Antibody Fv variants against a HicB-like antitoxin

The target was the HicB-like antitoxin of toxin-antitoxin system domain-containing protein from Pseudoramibacter alactolyticus.

Target sequence: MSRQYSYPAVFDIHPTFFTITFPDLPIEPIRFAAEEIAESFDHAATVLGNYISESLIFGTPLPEPTPLTDLPLTSAQKGVMITISEVL

Starting Fv, numbered sequentially along each chain: VH: EVQLVESGGGLVQPGGSLRLSCVASGLTSSLALTSWVRQAPGKGLEWVSAIMSYGSRTYYSDSVKGRFTISRDSSMNTLYLQMDSLRVEDTAVYFCARLVLEDSEDSNRVTSSTIYWGQGTLVTVSS VL: QSVVTQPPSVSAAPGQKVTISCSGGSFNLGNSRISWYQQLPGTAPKLLIYDNSNRQSGIPDRFSGSKSGTSATLDITGLQTGDEADYYCGTPDFGGKSEVFGGGTKLTVL

Structure prediction before any mutation:
């Protein structure tokens, strides 16, 4: 069974676009047009998996994920846990 | 037992191209990174390029970026290095290396690390 | 790209101990995972030590690694003539997405 990694992502919603950030990780915000919502989940998972795999290979520490309930979200923001596996 | 065998080296003129191959046997799961490392005659080791198993992300040293392309086949048994626009300073023995990592259930750190090396293949770039 | 420095050569008699250093200067070895490789003449490198101090399977305990501050060391005790080789330290460079090797140290057993 593959080891799993889970981190919160924050979707920050604007009228014509949205961004996805990972509060626990130094990943640059990912910008999407409003109509790209379906594609955005797979893309965010790929970005997270790439970061985790890179961190393990090159020895960068991975922090503990922040629980969704601890995130200071605004009304324009949605928090989602993204889980990935098979990063090695 | 994991074995790596490089091939494709040879003599080529500056500006020419070569394609190196590295064939693995005895491969286990948990492969993390596959790399090319070169050693010029009488010199030390120089990292050239690598490809991650996850997402097939590729990495290149500044000295080869834009000229060399790393890839692997879909079976993940064969690693390639396409070398274009070759220069005299690219003359070296090219080694294939494979990093196998295991992670811990209890922490965000690696619990074991093994690297396998091939025997090398000689590339000579000369007029 | 960062430079990782090793002494160009070391020597000692059979049965003695040698220490090979690996230092980064401005390169931050303090946060890095250091590996040590042995390269016998005419052969591919062989992993001795990974993650600073973990001995690879099959490597005798007379080879040991450690890291302190901004430098790392490989200690070889009970030197044997078969230990004559070039020794390299290597470390990931996460900022550069690469691996960086030291310049190598030639060990001579007199």
């Amino acid at each position: 069974m593959s080891r799993q990694y889970s981190y919160p992502a924050v979707f920050d919603i604007h009228p014509t676009f949205f961004t996805i950030t990972f509060p626990d990780l130094p990943i640059e915000p990912i910008r999407f047009a409003a109509e790209e919502i379906a594609e955005s989940f797979d893309h965010a998972a790929t970005v997270l998996g790439n970061y985790i795999s890179e961190s393990l290979i090159f020895g960068t520490p991975l922090p503990e994920p922040t629980p969704l309930t601890d995130l200071p979200l605004t009304s324009a923001q949605k928090g989602v846990m993204i889980t990935i596996s098979e990063v090695l | 037992e994991v074995q790596l065998v490089e091939s494709g080296g040879g003599l080529v003129q500056p500006g020419g191209s070569l394609r190196l191959s590295c064939v693995a046997s005895g491969l286990t799961s948990s492969l993390a990174l596959t790399s090319w490392v070169r050693q010029a005659p009488g010199k030390g080791l120089e990292w050239v390029s690598a490809i991650m198993s996850y997402g097939s992300r590729t990495y290149y040293s500044d000295s080869v970026k834009g000229r060399f392309t790393i890839s692997r086949d879909s079976s993940m048994n064969t690693l390639y290095l396409q070398m274009d626009s070759l220069r005299v300073e690219d003359t070296a023995v090219y080694f294939c290396a494979r990093l196998v990592l295991e992670d811990s259930e209890d922490s965000n750190r690696v619990t074991s690390s093994t690297i396998y090396w091939g025997q090398g293949t000689l590339v000579t770039v000369s007029s | 790209q960062s430079v990782v420095t090793q002494p160009p050569s070391v020597s000692a008699a059979p049965g003695q101990k040698v220490t090979i250093s690996c230092s980064g200067g401005s390169f931050n070895l303090g946060n890095s995972r250091i590996s040590w490789y042995q390269q016998l003449p005419g052969t591919a490198p062989k992993l001795l030590i990974y993650d600073n101090s973990n001995r690879q399977s099959g490597i005798p305990d007379r080879f040991s690694g450690s890291k302190s501050g901004t430098s790392a060391t490989l200690d070889i005790t009970g030197l044997q003539t078969g230990d004559e080789a070039d020794y390299y330290c290597g470390t990931p460079d996460f900022g550069g997405k690469s691996e960086v090797f030291g310049g190598g140290t030639k060990l001579t057993v007199l």

All structures and effects on binding described here were computed, not measured.

1. Heavy-chain Y54I/E105P was predicted to bind more weakly than the starting design, the initial baseline. Heavy-chain Tyr54 had rested against target Gly49, Asn50, Ser53, Glu86 and Val87, while heavy-chain Glu105 only grazed target Arg3. The variant had no reliable pose, so neither edit could be singled out.

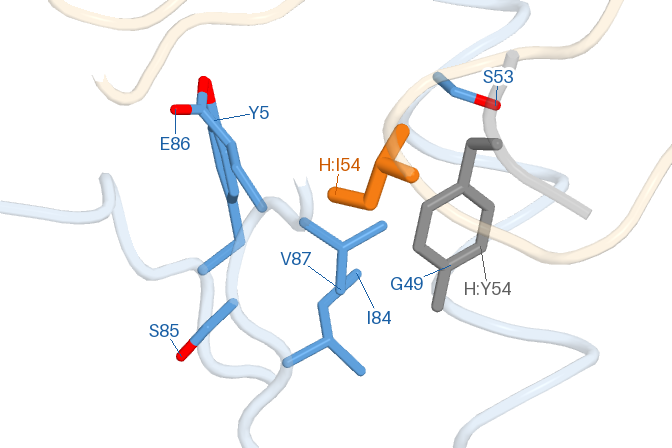
Heavy-chain Y54I near target Gly49, Ser53 and Val87, with the old side chain in gray, the new one in orange and target residues in blue. These views use one predicted model apiece and draw its polar contacts as dashes; the text goes by what most predictions agree on, which may be fewer bonds.

2. Heavy-chain M52F lowered predicted affinity. The methionine had lain against Ser53, Glu54 and Ile57 on a target helix. A rigid ring may have fitted there less easily than a flexible chain, but the modelled complex was too uncertain to show this.

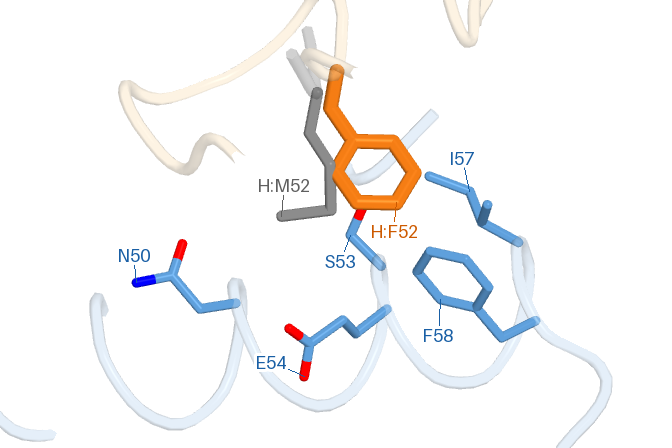
Heavy-chain M52F, laid onto the earlier pose, beside target Ser53, Glu54 and Ile57.

3. With heavy-chain Y54R/R57N, predicted affinity fell. The edits removed both the tyrosine ring and the arginine that had touched target Asn50 and formed a salt bridge with target Glu54. Either loss could have mattered, and no dependable pose emerged.

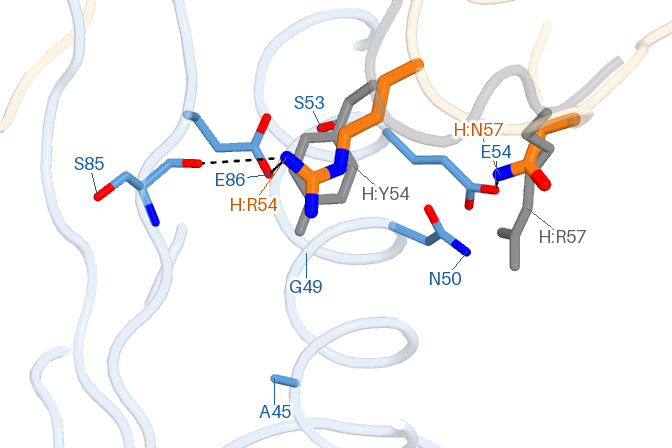
Heavy-chain Y54R/R57N near target Asn50, Ser53 and Glu54.

4. Heavy-chain Y54I alone was predicted to bind more weakly. Its placement was uncertain, but the result suggested that a short, branched side chain could not replace a ring spanning from the target's helix to its C-terminal loop.

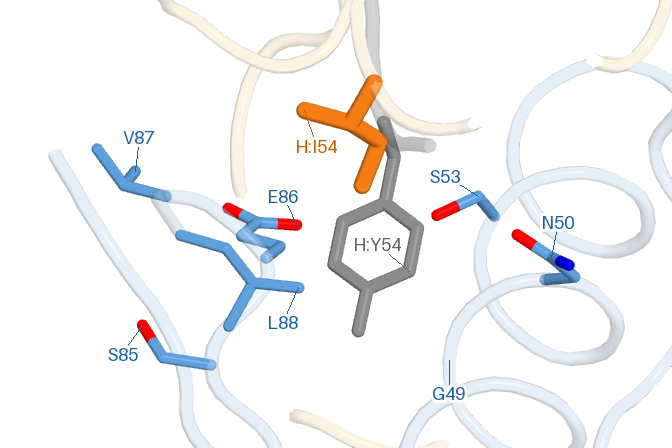
Heavy-chain Y54I with target Gly49, Asn50, Ser53 and Val87.

5. Predicted affinity dropped with heavy-chain L31W/D103N. Heavy-chain Leu31 had only brushed target Leu88, whereas heavy-chain Asp103 had contacted target Arg3 and Leu88 and hydrogen-bonded to target Tyr5. Without a trustworthy pose, the added bulk and the lost charge both remained possible causes.

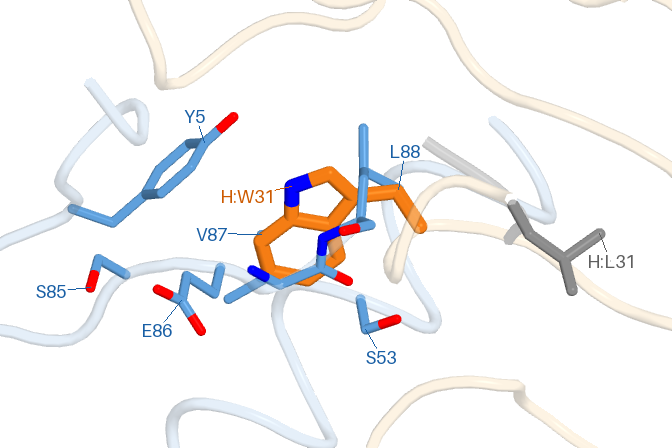
Heavy-chain L31W, laid onto the earlier pose, near target Glu86, Val87 and Leu88.

6. Light-chain G96K was predicted to bind far more tightly and became the baseline. Neither the glycine nor the lysine made steady contact with the target. Nearby, light-chain Phe94 gained contact with target Ser55, and light-chain Lys97 gained contact with target Phe58 while losing its salt bridge to target Glu54. The effect was probably indirect, perhaps because replacing a flexible glycine settled CDR-L3 against the helix.

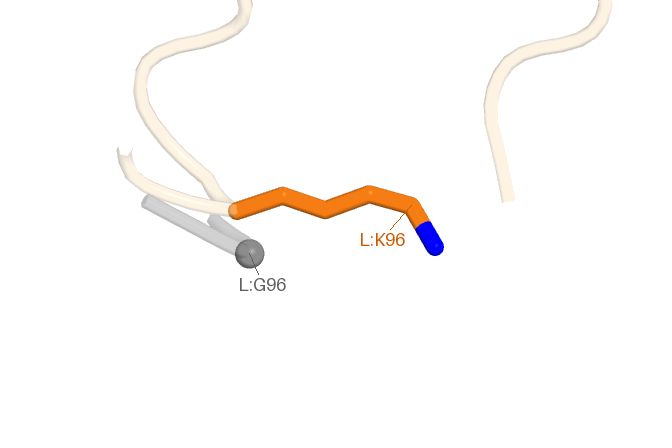
Light-chain G96K, with no target residue close enough to be drawn.

7. Heavy-chain V110L with light-chain P92T raised predicted affinity, and both edits were carried forward. The threonine kept the proline's packing on target Phe58 and added a hydrogen bond to that residue's backbone, which proline could not donate. Heavy-chain position 110 traded contact with target Leu56 for target Arg3. The new bond was a plausible contributor, though neither edit was tried alone.

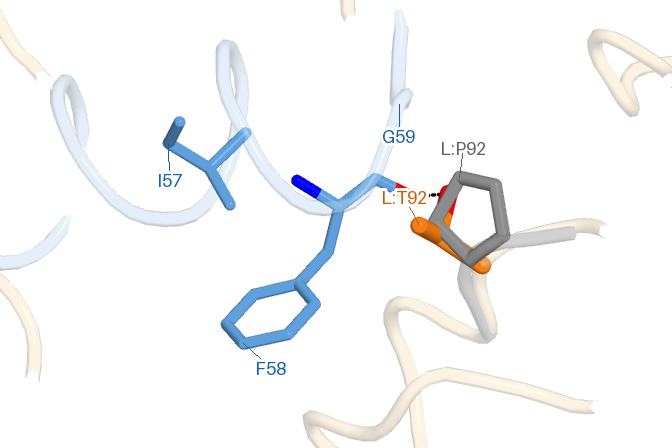
Light-chain P92T beside target Ile57, Phe58 and Gly59.

8. Heavy-chain S30G/M52L was predicted to bind more tightly, and the pair joined the baseline. Heavy-chain position 30 skimmed target Leu88 before and after, and the new leucine touched target Ser53, Glu54 and Ile57 just as the methionine had. Heavy-chain Leu31 lost contact with target Leu56. These contacts did not explain the gain.

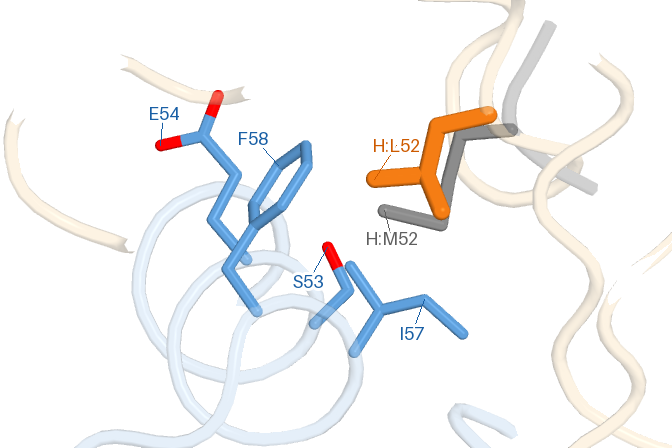
Heavy-chain M52L against target Ser53, Glu54 and Ile57.

9. Heavy-chain Y54W/R109Q left predicted affinity about the same and was not adopted. Tryptophan kept the tyrosine's packing, reached target Ile84, and hydrogen-bonded to target Asn50 and the backbone of target Gly49. Meanwhile, heavy-chain position 109 lost its backbone hydrogen bond to target Arg3. A larger aromatic ring seemed to be tolerated, although gains and losses may have cancelled.

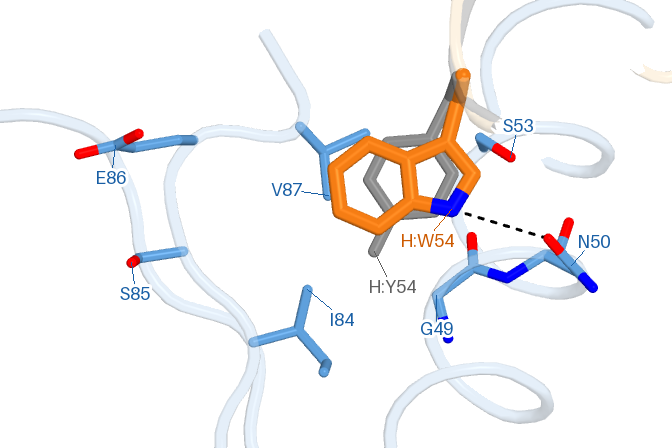
Heavy-chain Y54W with target Gly49, Asn50, Ser53, Ile84 and Val87.

10. For heavy-chain S29P with light-chain F94S, predicted affinity fell. Heavy-chain position 29 had no steady target contact in either form. Light-chain Phe94 had covered target Tyr51, Glu54, Ser55, Phe58 and Thr60, of which serine retained only Phe58 and Thr60. Losing the ring was the likelier cause, but the proline might also have altered CDR-H1.

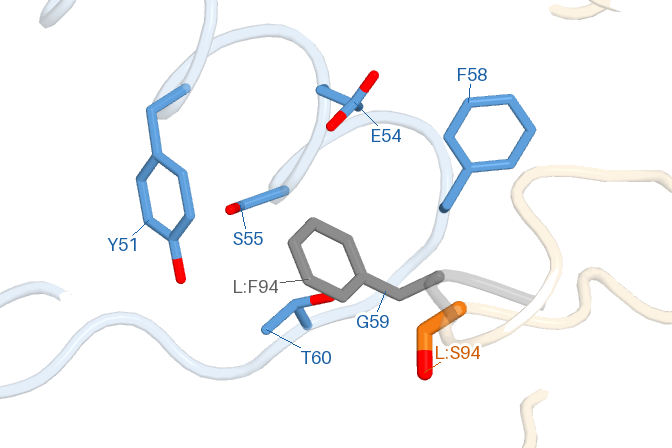
Light-chain F94S near target Tyr51, Glu54, Ser55, Phe58 and Thr60.

11. Heavy-chain R57S was predicted to bind more weakly. Serine hydrogen-bonded to target Asn50, where the arginine had packed, but gave up the salt bridge to target Glu54. Heavy-chain Leu52 also lost touch with that glutamate. A short, neutral side chain was apparently a poor substitute for a long, positive one facing an acidic residue.

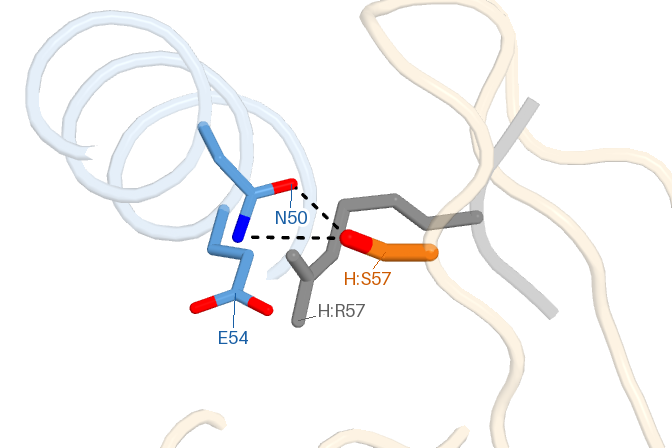
Heavy-chain R57S with target Asn50 and Glu54.

12. Predicted affinity fell sharply with heavy-chain L31V/L52V. In the baseline, both leucines lay against target Ser53 and Ile57, and heavy-chain Leu52 also reached target Glu54. Of these contacts, only that of heavy-chain Val52 with target Ile57 survived. Heavy-chain Leu99 also left target Ile57, and heavy-chain Asp103 lost its salt bridge to target Arg3. Shortening both side chains probably left the helix poorly packed.

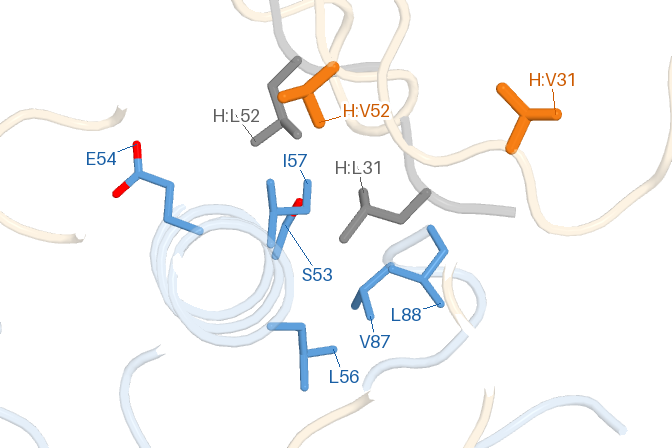
Heavy-chain L31V/L52V near target Ser53, Glu54 and Ile57.

13. Heavy-chain Y54I, now on the updated baseline, was predicted to bind far more weakly. Where tyrosine had covered target Gly49, Asn50, Ser53 and Val87, isoleucine merely grazed Val87. Heavy-chain Leu52 also came away from target Ser53 and Glu54, suggesting that the ring helped seat its neighbours in CDR-H2.

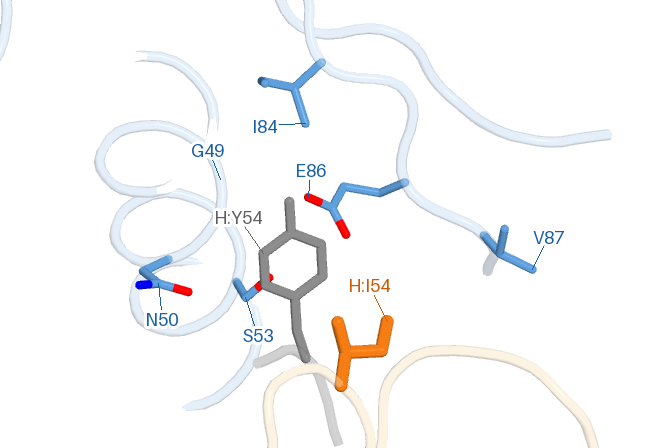
Heavy-chain Y54I beside target Gly49, Asn50, Ser53 and Val87.

14. Heavy-chain L31I reduced predicted affinity. Isoleucine kept the leucine's contacts with target Ser53 and Ile57 and added target Glu86, but heavy-chain Tyr54 lost target Val87. Since the two side chains are equal in size, branching closer to the backbone may have disturbed the local fit.

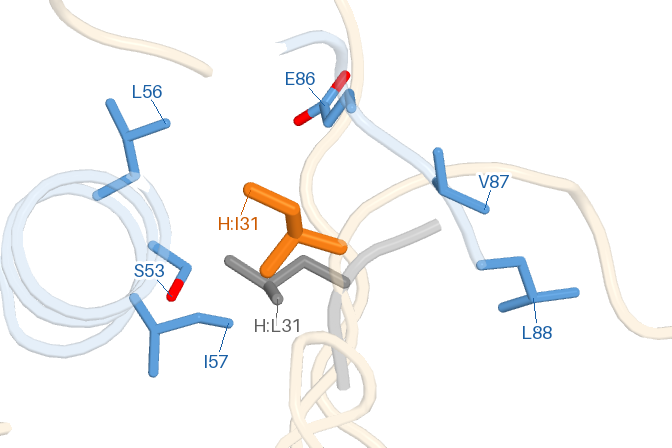
Heavy-chain L31I with target Ser53, Ile57, Glu86 and Val87.

15. Heavy-chain G30E/Y54S was predicted to bind much more weakly. Neither new residue held a steady target contact, and the binder shifted. Heavy-chain Leu31 lost target Ser53 and Ile57, and heavy-chain Leu52 lost target Ser53. New hydrogen bonds from heavy-chain Arg57 and Asn108 did not appear to compensate. Removal of the ring fitted the earlier losses at this position, though the glutamate may have contributed.

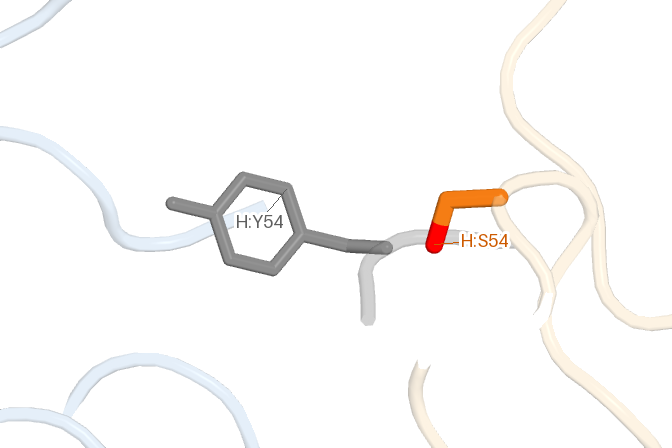
Heavy-chain Y54S, with the old binder laid onto the new pose and no target residue close enough to be drawn.

16. With heavy-chain D103E, predicted affinity was essentially unchanged, so the baseline kept its aspartate. The longer glutamate still lay against target Arg3 and Leu88, with a hydrogen bond to the arginine's backbone replacing the salt bridge. This CDR-H3 position seemed to accept either acid.

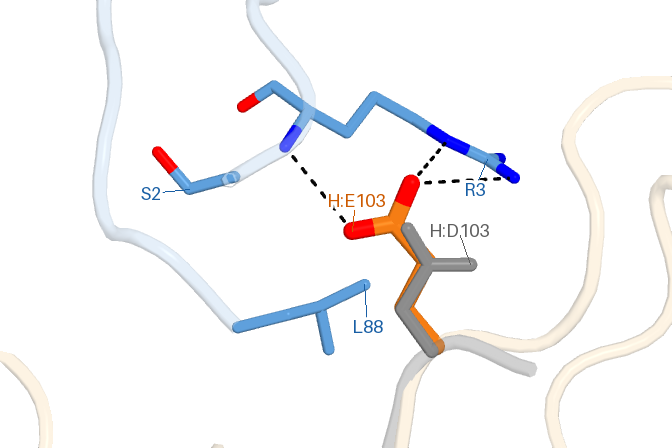
Heavy-chain D103E near target Ser2, Arg3 and Leu88.

17. Heavy-chain L52H caused a large fall in predicted affinity. Leucine had packed against target Ser53, Glu54 and Ile57, but histidine made only glancing contact with Ser53 and Ile57. Heavy-chain Tyr54 also lost target Val87. As with phenylalanine, a flat ring seemed ill suited to this spot, and histidine's polarity may have added to the cost.

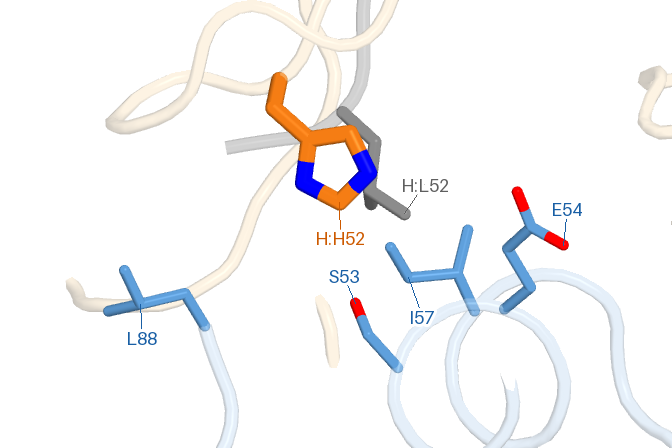
Heavy-chain L52H beside target Ser53, Glu54 and Ile57.

18. Heavy-chain L31I/Y54I was predicted to bind far more weakly, in line with each edit alone. Heavy-chain Ile31 again touched target Ser53, Ile57 and Glu86, but heavy-chain Ile54 replaced the ring's broad packing with a faint contact to target Asn50. Heavy-chain Leu52 lost target Glu54 and Ile57, and new contacts between heavy-chain Ser112 and target Ile57 did not seem to make up for this.

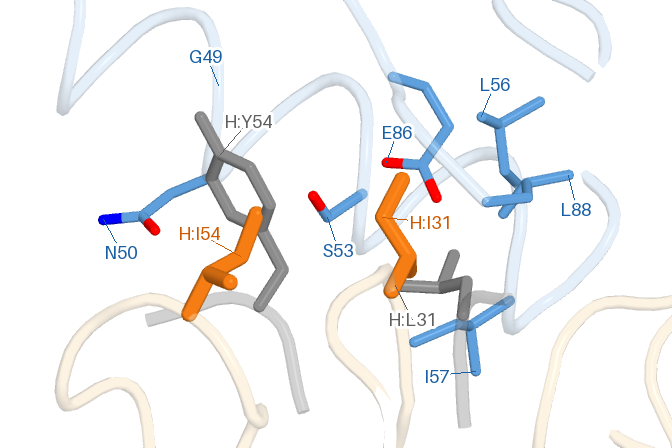
Heavy-chain L31I/Y54I near target Asn50, Ser53, Ile57 and Glu86.

The best design was variant 8, carrying heavy-chain S30G/M52L/V110L and light-chain P92T/G96K. It had a confidently modelled interface and was predicted to bind far more tightly than the starting Fv.

Final sequence: VH: EVQLVESGGGLVQPGGSLRLSCVASGLTSGLALTSWVRQAPGKGLEWVSAILSYGSRTYYSDSVKGRFTISRDSSMNTLYLQMDSLRVEDTAVYFCARLVLEDSEDSNRLTSSTIYWGQGTLVTVSS VL: QSVVTQPPSVSAAPGQKVTISCSGGSFNLGNSRISWYQQLPGTAPKLLIYDNSNRQSGIPDRFSGSKSGTSATLDITGLQTGDEADYYCGTTDFGKKSEVFGGGTKLTVL

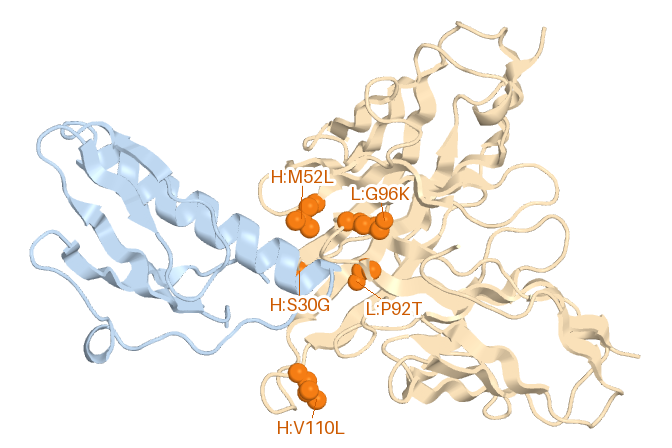
The final complex, with the target in pale blue, the binder in pale orange and side chains that differ from the start as orange spheres.

The predictions favored a binder that covered the target helix from Gly49 to Phe58. Heavy-chain leucines 31, 33, 52, 99 and 101 gathered around target Ile57, and leucine did best among the residues tried at 31 and 52. Heavy-chain position 54 called for a large aromatic ring over target Gly49, Asn50, Ser53 and Val87. Target Glu54 was best met by the positive charge of heavy-chain Arg57, alongside a hydrogen bond from heavy-chain Tyr59. At the edge, either acid at heavy-chain position 103 suited target Arg3.

On the light chain, the predictions favored lysine over glycine at 96, despite its lack of steady target contact. With less certainty, because the edits came in pairs, they also favored an aromatic ring at 94 and a hydrogen-bond donor at 92, both against target Phe58. They argued against non-aromatic residues at heavy-chain 54, rings at heavy-chain 52, valine or isoleucine in place of the leucines facing target Ser53, and loss of the charge at heavy-chain 57.